# Side-chain replacements in a minibinder against a HicB family protein

The target was a HicB family protein from Hyphomicrobiales.

Target sequence: MAKHYVLALLHKEDGAYGISFPDYPGVISGGTTFNDAVNRGANTLVFHLQSLAEDGLEIQLPRDAPEDAIAEMTEEEFANAMPALIEIDFPGKSVRVNVSIEEGLLGQIDNAARMTGESRSAFLARAARERLRA

Starting 67-residue minibinder: MFDYKEFKRFEEEVLRRFGDSPEDRRAIEKLFQTFYREMKESPELTPFFYRFFRRHLRRFYRRKKRQ

Predicted starting complex, target first:
């Protein structure tokens, strides 16, 4: 895994905080508090990158020139934005592995993954990361 | 309340407009999986999330053209 700083933009509107990532357009999150938006935003970006990696899709690194990302934004996109640098652990290459899992548990895993919009592999990898952090 | 039919129609519209290659289509599908997760975790913010996401669609299109 490689750590990179990713430019994020925070907006407050309609009683909520939104967070977006200029180098990953369309990846967004938010919350009713500043901390929720930042924490959820970081988790959402990591989830997205891991999901791409699991399907073998190319993962773009953030540009090493955040001013270029800002320069591409329209005034509306940048209006009332608070820039932030967020440290993200980018996933490495995915490798295919075979595992055996009890059928009942696998069903629970697949149901939970579906509820969060994750693949089976994404759910398992995230669960493993959480377990390793404990 | 989250409307899955509306969500899928929106995804199909974006795929039609920006999914020029199989790789682009897969990337868009993954983006919508991420978006779906956000709406599921904070359903009270769904109108805000749709508005915010639509605002950033242009960045997604231009970003992919450069990559």
């Amino acid at each position: 895994m490689a750590k990179h700083y990713v430019l994020a933009l925070l907006h407050k509107e309609d009683g909520a905080y939104g967070i977006s990532f200029p180098d990953y357009p369309g990846v967004i999150s938010g919350g009713t508090t500043f901390n929720d938006a930042v924490n959820r935003g970081a988790n959402t970006l990591v989830f997205h990158l891991q999901s791409l990696a699991e399907d073998g899709l190319e993962i773009q690194l953030p540009r090493d020139a955040p001013e270029d990302a800002i320069a591409e934004m329209t005034e509306e996109e940048f209006a009332n934005a608070m820039p932030a640098l967020i440290e993200i652990d980018f996933p490495g290459k995915s490798v295919r592995v075979n595992v055996s899992i009890e059928e009942g548990l696998l069903g629970q895993i697949d149901n939970a993954a579906r509820m969060t919009g994750e693949s089976r592999s994404a759910f398992l990898a995230r669960a493993a990361r959480e377990r390793l952090r404990a | 309340m989250f409307d899955y039919k509306e969500f899928k129609r929106f995804e199909e519209e974006v795929l039609r407009r920006f999914g020029d290659s199989p790789e682009d289509r897969r990337a868009i599908e993954k983006l919508f999986q991420t978006f779906y997760r956000e709406m599921k975790e904070s359903p009270e913010l769904t109108p805000f999330f749709y508005r915010f996401f639509r605002r950033h669609l242009r960045r997604f299109y231009r970003r992919k053209k450069r990559q």

All structures were computed, and each outcome came from comparing predicted interfaces, with nothing measured.

## Trial 1: histidine in place of Lys30, tryptophan in place of Arg63

Once His30 and Trp63 were introduced into the binder, the predicted interaction stayed about the same. His30 still lay against target Ser51, Leu52 and Asp55, trading lysine's salt bridge to Asp55 for a hydrogen bond, while binder Arg26 gained a salt bridge to that aspartate. Trp63 lost arginine's contact with target Pro25. The starting design remained the baseline.

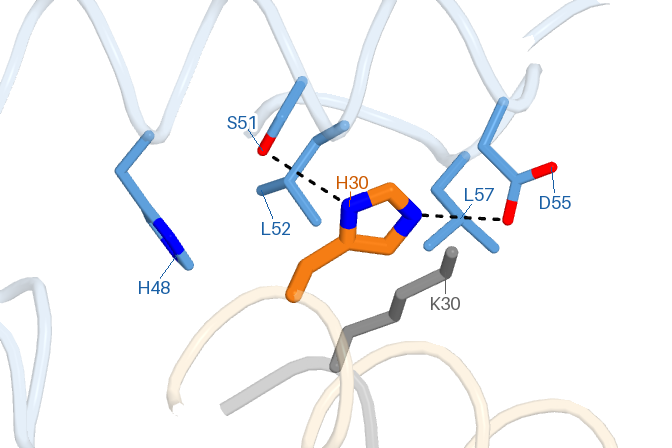
Histidine (orange) in place of Lys30 (gray), with target Ser51, Leu52 and Asp55 (blue). Only one of the repeated predictions is pictured each time, with dashes for its possible hydrogen bonds; the discussion ignores those that don't recur across predictions.

## Trial 2: leucine in place of Phe53, Phe60 and Gln67

The triple-leucine variant showed poorer predicted binding. Leu53 reached target Ile28 but no longer Gly26, Leu60 still met target Pro25, and position 67 had no stable contact either way. Binder Thr34 also lost its hold on target His48. The broader aromatic rings may have covered this surface better.

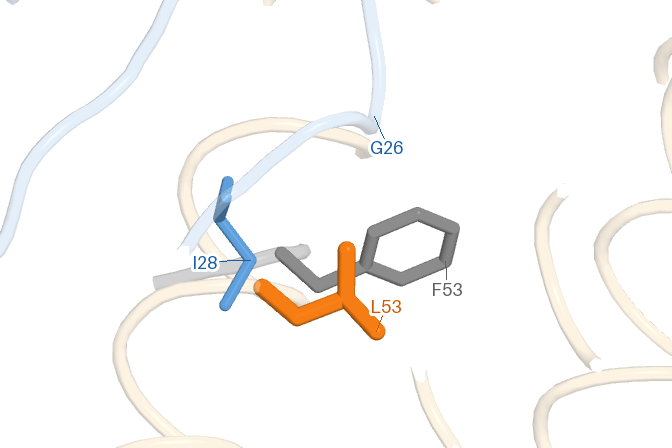
Leucine in place of Phe53, with target Gly26 and Ile28.

## Trial 3: alanine in place of Arg59, tryptophan in place of Arg63

In the Ala59/Trp63 variant, the modelled interaction was roughly preserved. Alanine gave up salt bridges to target Glu72 and Glu77 but also removed a positive charge near the target's own Arg63, perhaps an even trade. Trp63 rested on target Pro25, as arginine had. Neither replacement was kept.

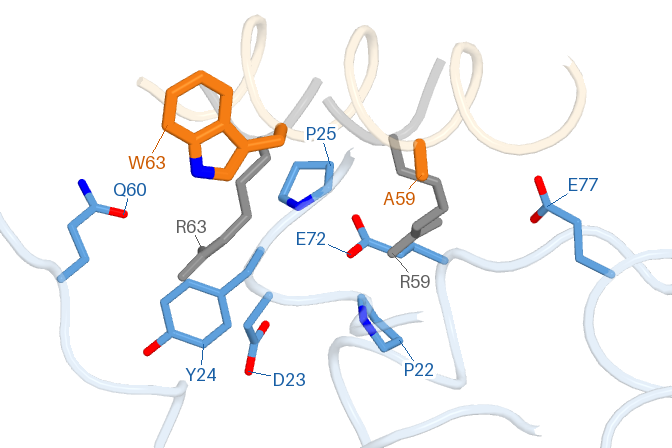
Alanine and tryptophan in place of binder Arg59 and Arg63, with target Pro25, Glu72 and Glu77.

## Trial 4: leucine in place of Lys30, phenylalanine in place of Glu38, methionine in place of Phe48

With Leu30, Phe38 and Met48 introduced, the predicted interaction weakened. Leu30 could not form lysine's hydrogen bond to target Ser51 or its salt bridge to Asp55, and Phe38 lacked glutamate's hydrogen bonds to target Ser29 and Thr44. Met48 covered less of a target strand, losing Glu13 and Ala16. Any of these losses could have contributed.

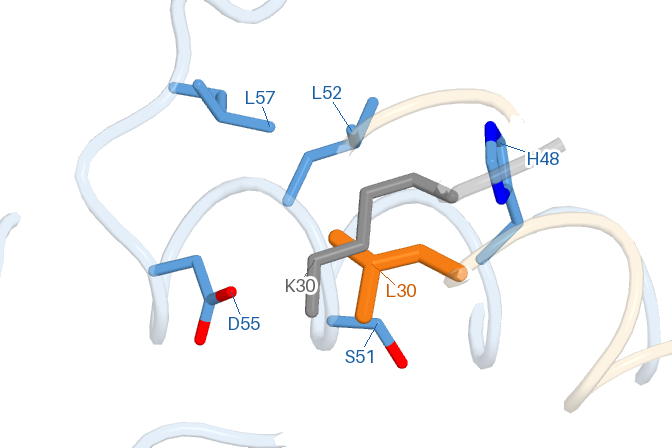
Leucine in place of Lys30, with target Ser51, Leu52 and Asp55.

## Trial 5: arginine in place of Glu23, tyrosine in place of Glu38

The Arg23/Tyr38 variant showed far poorer predicted binding. It could not be placed reliably on the target, so no new contacts explained the drop. Glu23 had sat near the like-charged target Glu58, and Glu38 had hydrogen-bonded to target Ser29 and Thr44. Together with trial 4, this suggested that a bulky ring fitted poorly at position 38.

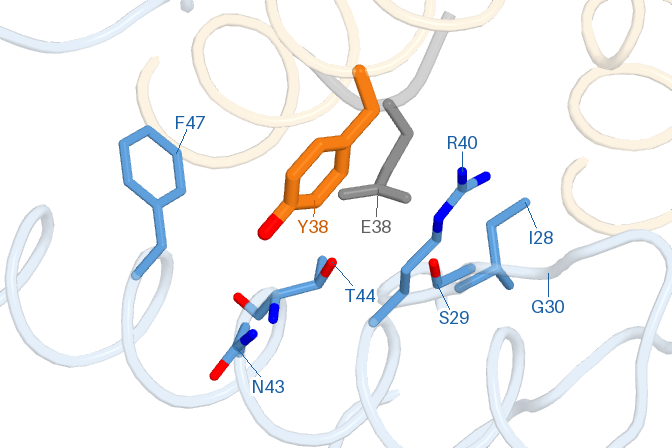
Tyrosine in place of Glu38, overlaid on the earlier design's pose, with target Ser29, Arg40 and Thr44.

## Trial 6: histidine in place of Lys30 and Phe52

In the His30/His52 variant, the computed interaction was strengthened. His52 kept phenylalanine's packing on target His11 and Ile28, lost that on Gly18 through Ser20, and added a hydrogen bond to the backbone of target Ile19. A ring with polar nitrogens can satisfy a strand's exposed backbone, as phenylalanine cannot.

His30 again hydrogen-bonded to target Ser51 and Asp55, and binder Arg26 again paired with Asp55. Those changes had brought no gain in trial 1, which pointed toward His52, although it was never tested alone. This variant became the baseline.

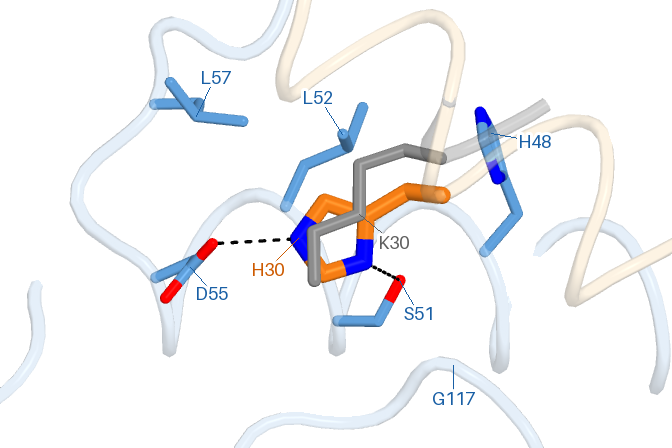
Histidine in place of Lys30, with target His48, Ser51, Leu52 and Asp55.

## Trial 7: valine in place of Glu23 and Leu31, tyrosine in place of Phe35

Once Val23, Val31 and Tyr35 were introduced, the predicted interaction weakened sharply. In the baseline, Glu23 had touched target Leu57, Leu31 had nestled against target Gly26, Val27 and His48, and Phe35 had met target Ile28. The variant's position on the target was uncertain, leaving the cause unresolved.

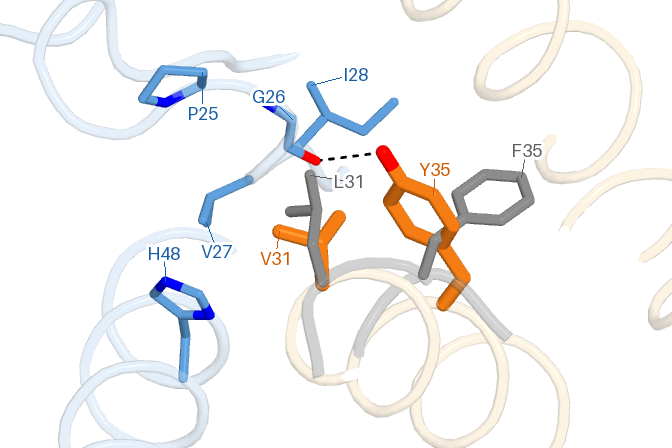
Valine and tyrosine in place of Leu31 and Phe35, with target Gly26, Val27, Ile28 and His48.

## Trial 8: proline in place of Leu31, methionine in place of Gln33, tyrosine in place of Leu57

The Pro31/Met33/Tyr57 variant showed much poorer modelled binding. Pro31 left target Gly26, Val27 and His48 and touched only Thr44. Proline lacks the backbone amide hydrogen that helices rely on, so it may have distorted the binder's second helix. New contacts from Met33 to target Phe47, and from Tyr57 to target Ile28 and the Gly26 backbone, did not compensate.

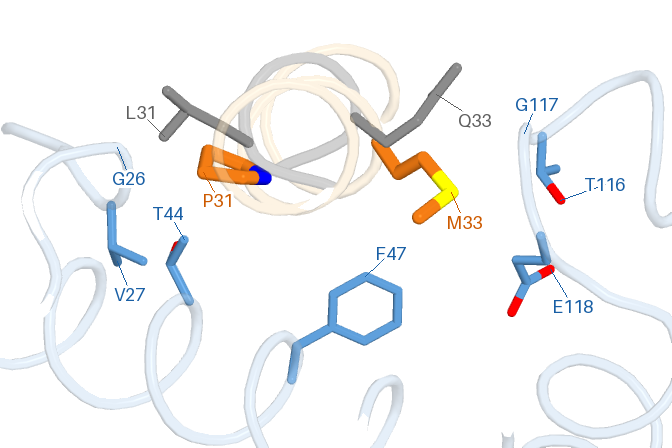
Proline and methionine in place of Leu31 and Gln33, with the old binder overlaid on the new pose beside target Gly26, Thr44 and Phe47.

## Trial 9: leucine in place of Ala27, glycine in place of His56

In the Leu27/Gly56 variant, the predicted interaction was strengthened. Leu27 made a hydrophobic contact with target Leu52, which alanine had only grazed. Gly56 gave up histidine's packing on target Ser20 and Ile28, but binder His52, one helical turn away, gained contact with target Gly18 and a hydrogen bond to the Ser29 backbone. Removing bulk may have let His52 settle against the strands, though the two replacements were not separated. Both entered the baseline.

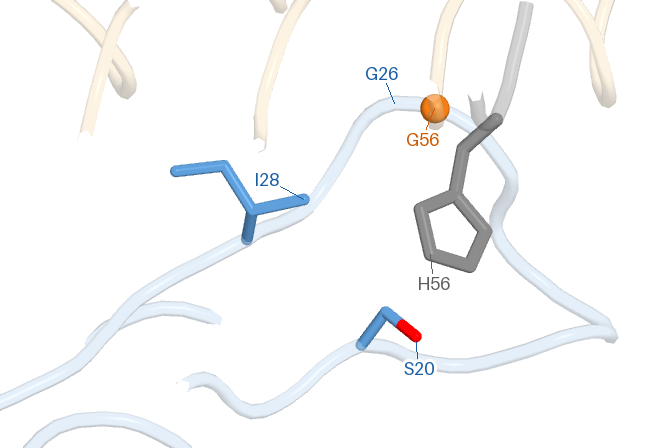
Glycine in place of His56, with target Ser20, Gly26 and Ile28.

## Trial 10: leucine in place of Glu29 and Gln33, alanine in place of Arg59

Once Leu29, Leu33 and Ala59 were introduced, the computed interaction strengthened. Where glutamine had only skimmed the surface, Leu33 lay against target Phe47, Thr116 and Glu118. Leu29 merely brushed target Gly117, and Ala59 lost a salt bridge to target Glu77. Covering the Phe47 ring with a nonpolar side chain was a plausible but unisolated source of the gain. All three were carried forward.

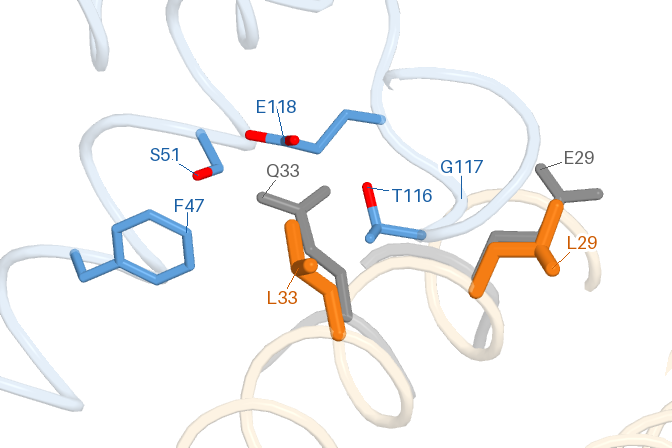
Leucine in place of Gln33 and Glu29, with target Phe47, Thr116, Gly117 and Glu118.

## Trial 11: isoleucine in place of Phe7, valine in place of Leu31, glutamine in place of Glu41

The Ile7/Val31/Gln41 variant showed poorer predicted binding. The shorter Val31 kept target Gly26 but no longer reached Val27 or His48, and neutral Gln41 nearly lost glutamate's contact with target Arg40. Position 7 had no stable target contact, so any effect there was probably indirect.

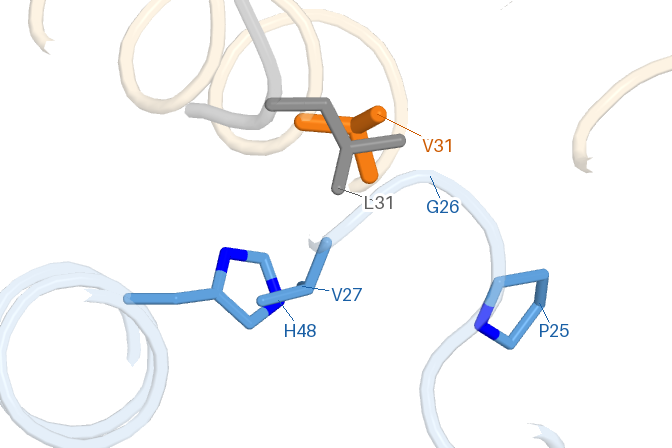
Valine in place of Leu31, with target Gly26, Val27 and His48.

## Trial 12: alanine in place of Ser42, tryptophan in place of Arg63

In the Ala42/Trp63 variant, the modelled interaction was essentially preserved. Alanine lost serine's hydrogen bond to target Arg40. Trp63 stayed on target Pro25, shedding arginine's bonds to Pro22 and Asp23 along with its nearness to the like-charged target Arg63. These polar links seemed to offer little net benefit, and the baseline stood.

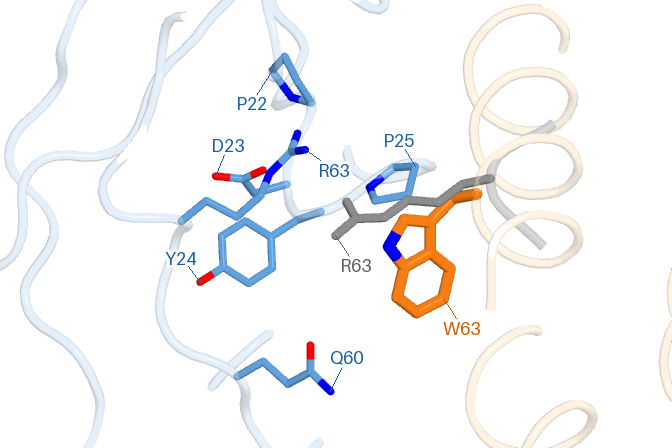
Tryptophan in place of binder Arg63, with target Pro22, Asp23, Pro25 and Arg63.

## Trial 13: arginine in place of Glu23 and Lys65

With both arginines introduced, the predicted interaction persisted almost unaltered. Neither original residue had a lasting target contact in this baseline. Arg23 just reached target Leu57 and Arg65 found no partner, consistent with peripheral positions. Neither was retained.

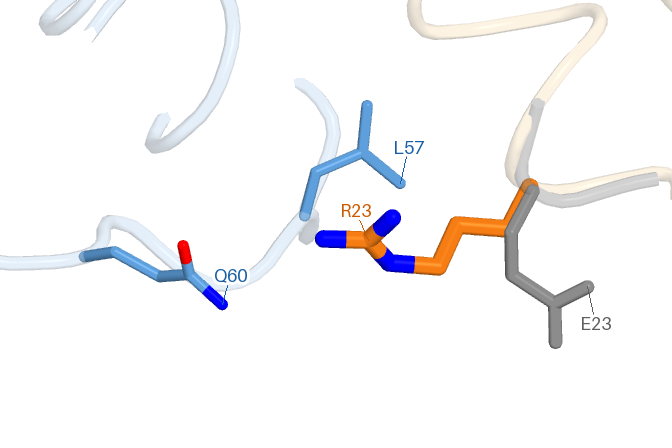
Arginine in place of Glu23, with target Leu57 and Gln60.

## Trial 14: arginine in place of Glu23, valine in place of Leu31, alanine in place of Ser42

The Arg23/Val31/Ala42 variant showed far poorer computed binding. Val31 again fell short of target Val27 and His48, Ala42 lost the hydrogen bond to target Arg40, and binder His52 lost its bond to target Ser29. Arg23 and Ala42 had each been tolerated in another combination, making Val31 the likeliest cause, perhaps compounded by the others.

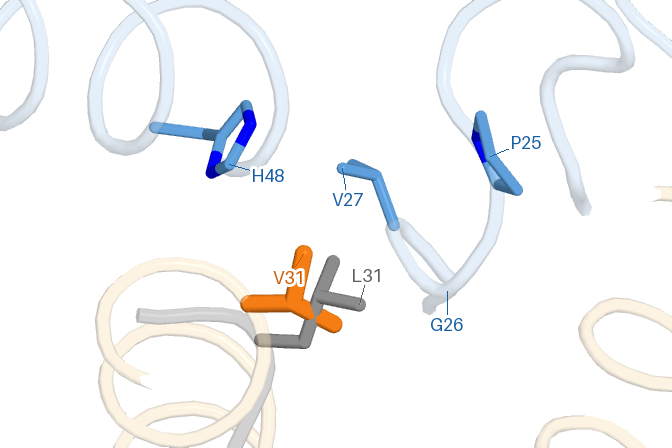
Valine in place of Leu31, with target Pro25, Gly26, Val27 and His48.

## Trial 15: lysine in place of Leu33, glycine in place of Phe35

In the Lys33/Gly35 variant, the predicted interaction was weakened. Lys33 kept target Phe47 but lost Thr116 and Glu118. Phe35 had no stable target contact in this baseline, though exchanging its ring for flexible glycine may have loosened the binder's helix.

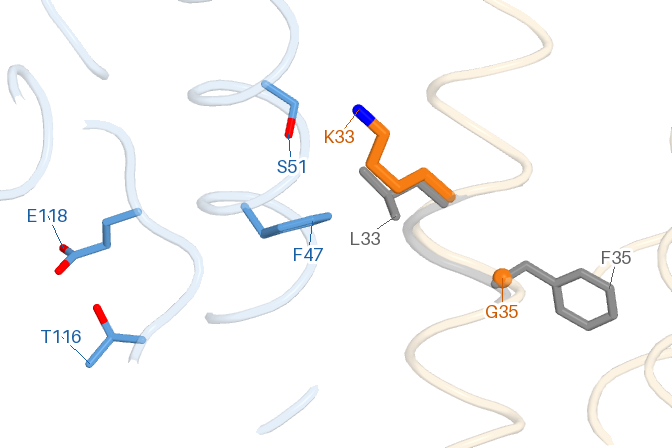
Lysine and glycine in place of Leu33 and Phe35, with target Phe47, Thr116 and Glu118.

## Trial 16: asparagine in place of Phe60, isoleucine in place of Arg62

Once Asn60 and Ile62 were introduced, the modelled interaction weakened. Ile62 lost arginine's salt bridge to target Glu77. Asn60 still touched target Pro25, but a small polar amide probably suited the proline ring less well than an aromatic face had.

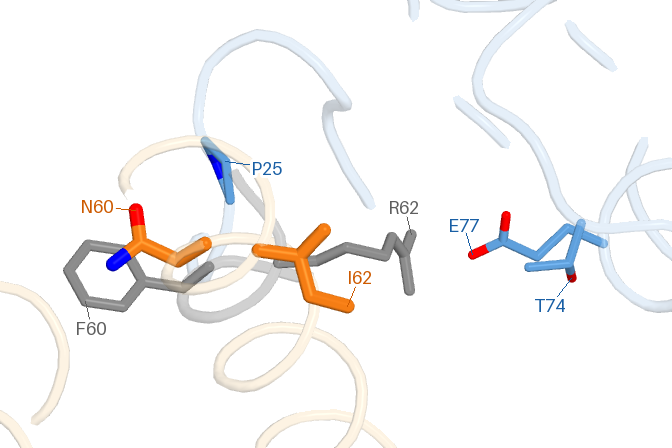
Asparagine and isoleucine in place of Phe60 and Arg62, with target Pro25, Thr74 and Glu77.

## Trial 17: glutamine in place of Leu33, alanine in place of Ser42

The Gln33/Ala42 variant showed poorer predicted binding. Gln33 met target Phe47 and Glu118 but not Thr116, and Ala42 again lacked the bond to target Arg40. Since Ala42 had been tolerated in trial 12, the result supported a preference for nonpolar leucine at position 33.

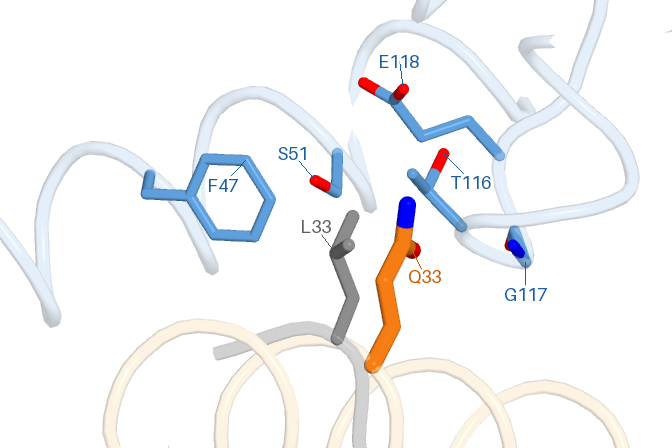
Glutamine in place of Leu33, with target Phe47, Thr116 and Glu118.

## Trial 18: leucine in place of His30, lysine in place of Leu45

In the Leu30/Lys45 variant, the computed interaction was greatly weakened. Target Asp55 lost its bonds to both binder position 30 and Arg26, and binder Leu27 left target Leu52. Lys45 scarcely reached target Gly31 and Thr32, where leucine had rested. Either the unpartnered aspartate or the charge in a former packing position could have been responsible.

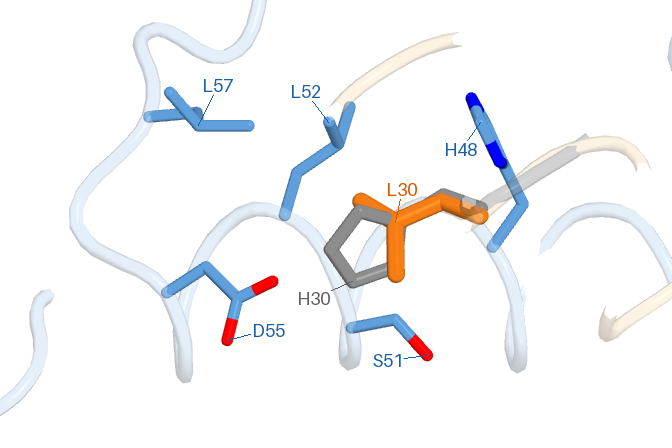
Leucine in place of His30, with target Ser51, Leu52 and Asp55.

## The resulting design

The best design came from trial 10 and was predicted to bind far better than the start, with a confidently modelled interface. It carried Leu27, Leu29, His30, Leu33, His52, Gly56 and Ala59.

Final sequence: MFDYKEFKRFEEEVLRRFGDSPEDRRLILHLFLTFYREMKESPELTPFFYRHFRRGLRAFYRRKKRQ

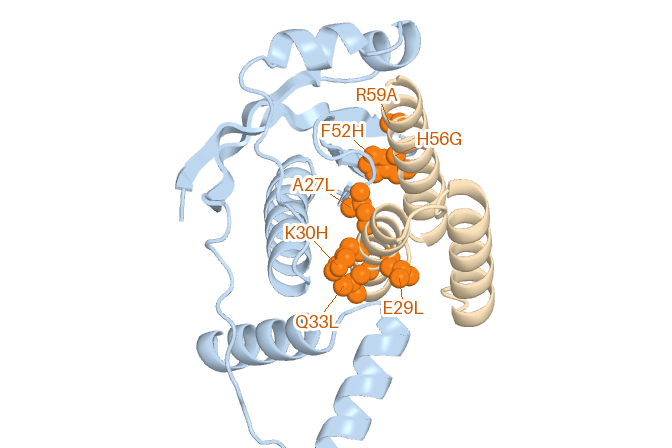
The final complex, with the target pale blue, the binder pale orange and side chains that differ from the start as orange spheres.

## What the target wants from a binder

On the binder's second helix, the predictions favored leucine at 27 against target Leu52, at 31 against target Val27 and His48, and at 33 against target Phe47. They favored polar partners alongside: His30 and Arg26 for target Asp55, and Glu38 for target Ser29, Arg40 and Thr44.

Over the target's strands, the favored design combined nonpolar packing from binder Leu45, Phe48, Phe49 and Phe53 with a backbone-bonding His52 and a small residue at 56. Farther along, binder Phe60 covered target Pro25 and binder Arg62 paired with target Glu77.

The predictions disfavored variants with valine or proline at binder position 31, leucine at 30, an aromatic ring at 38, lysine or glutamine at 33, lysine at 45, or nonaromatic replacements for the interface phenylalanines. Every trial combined replacements, so these single-position preferences remain inferences.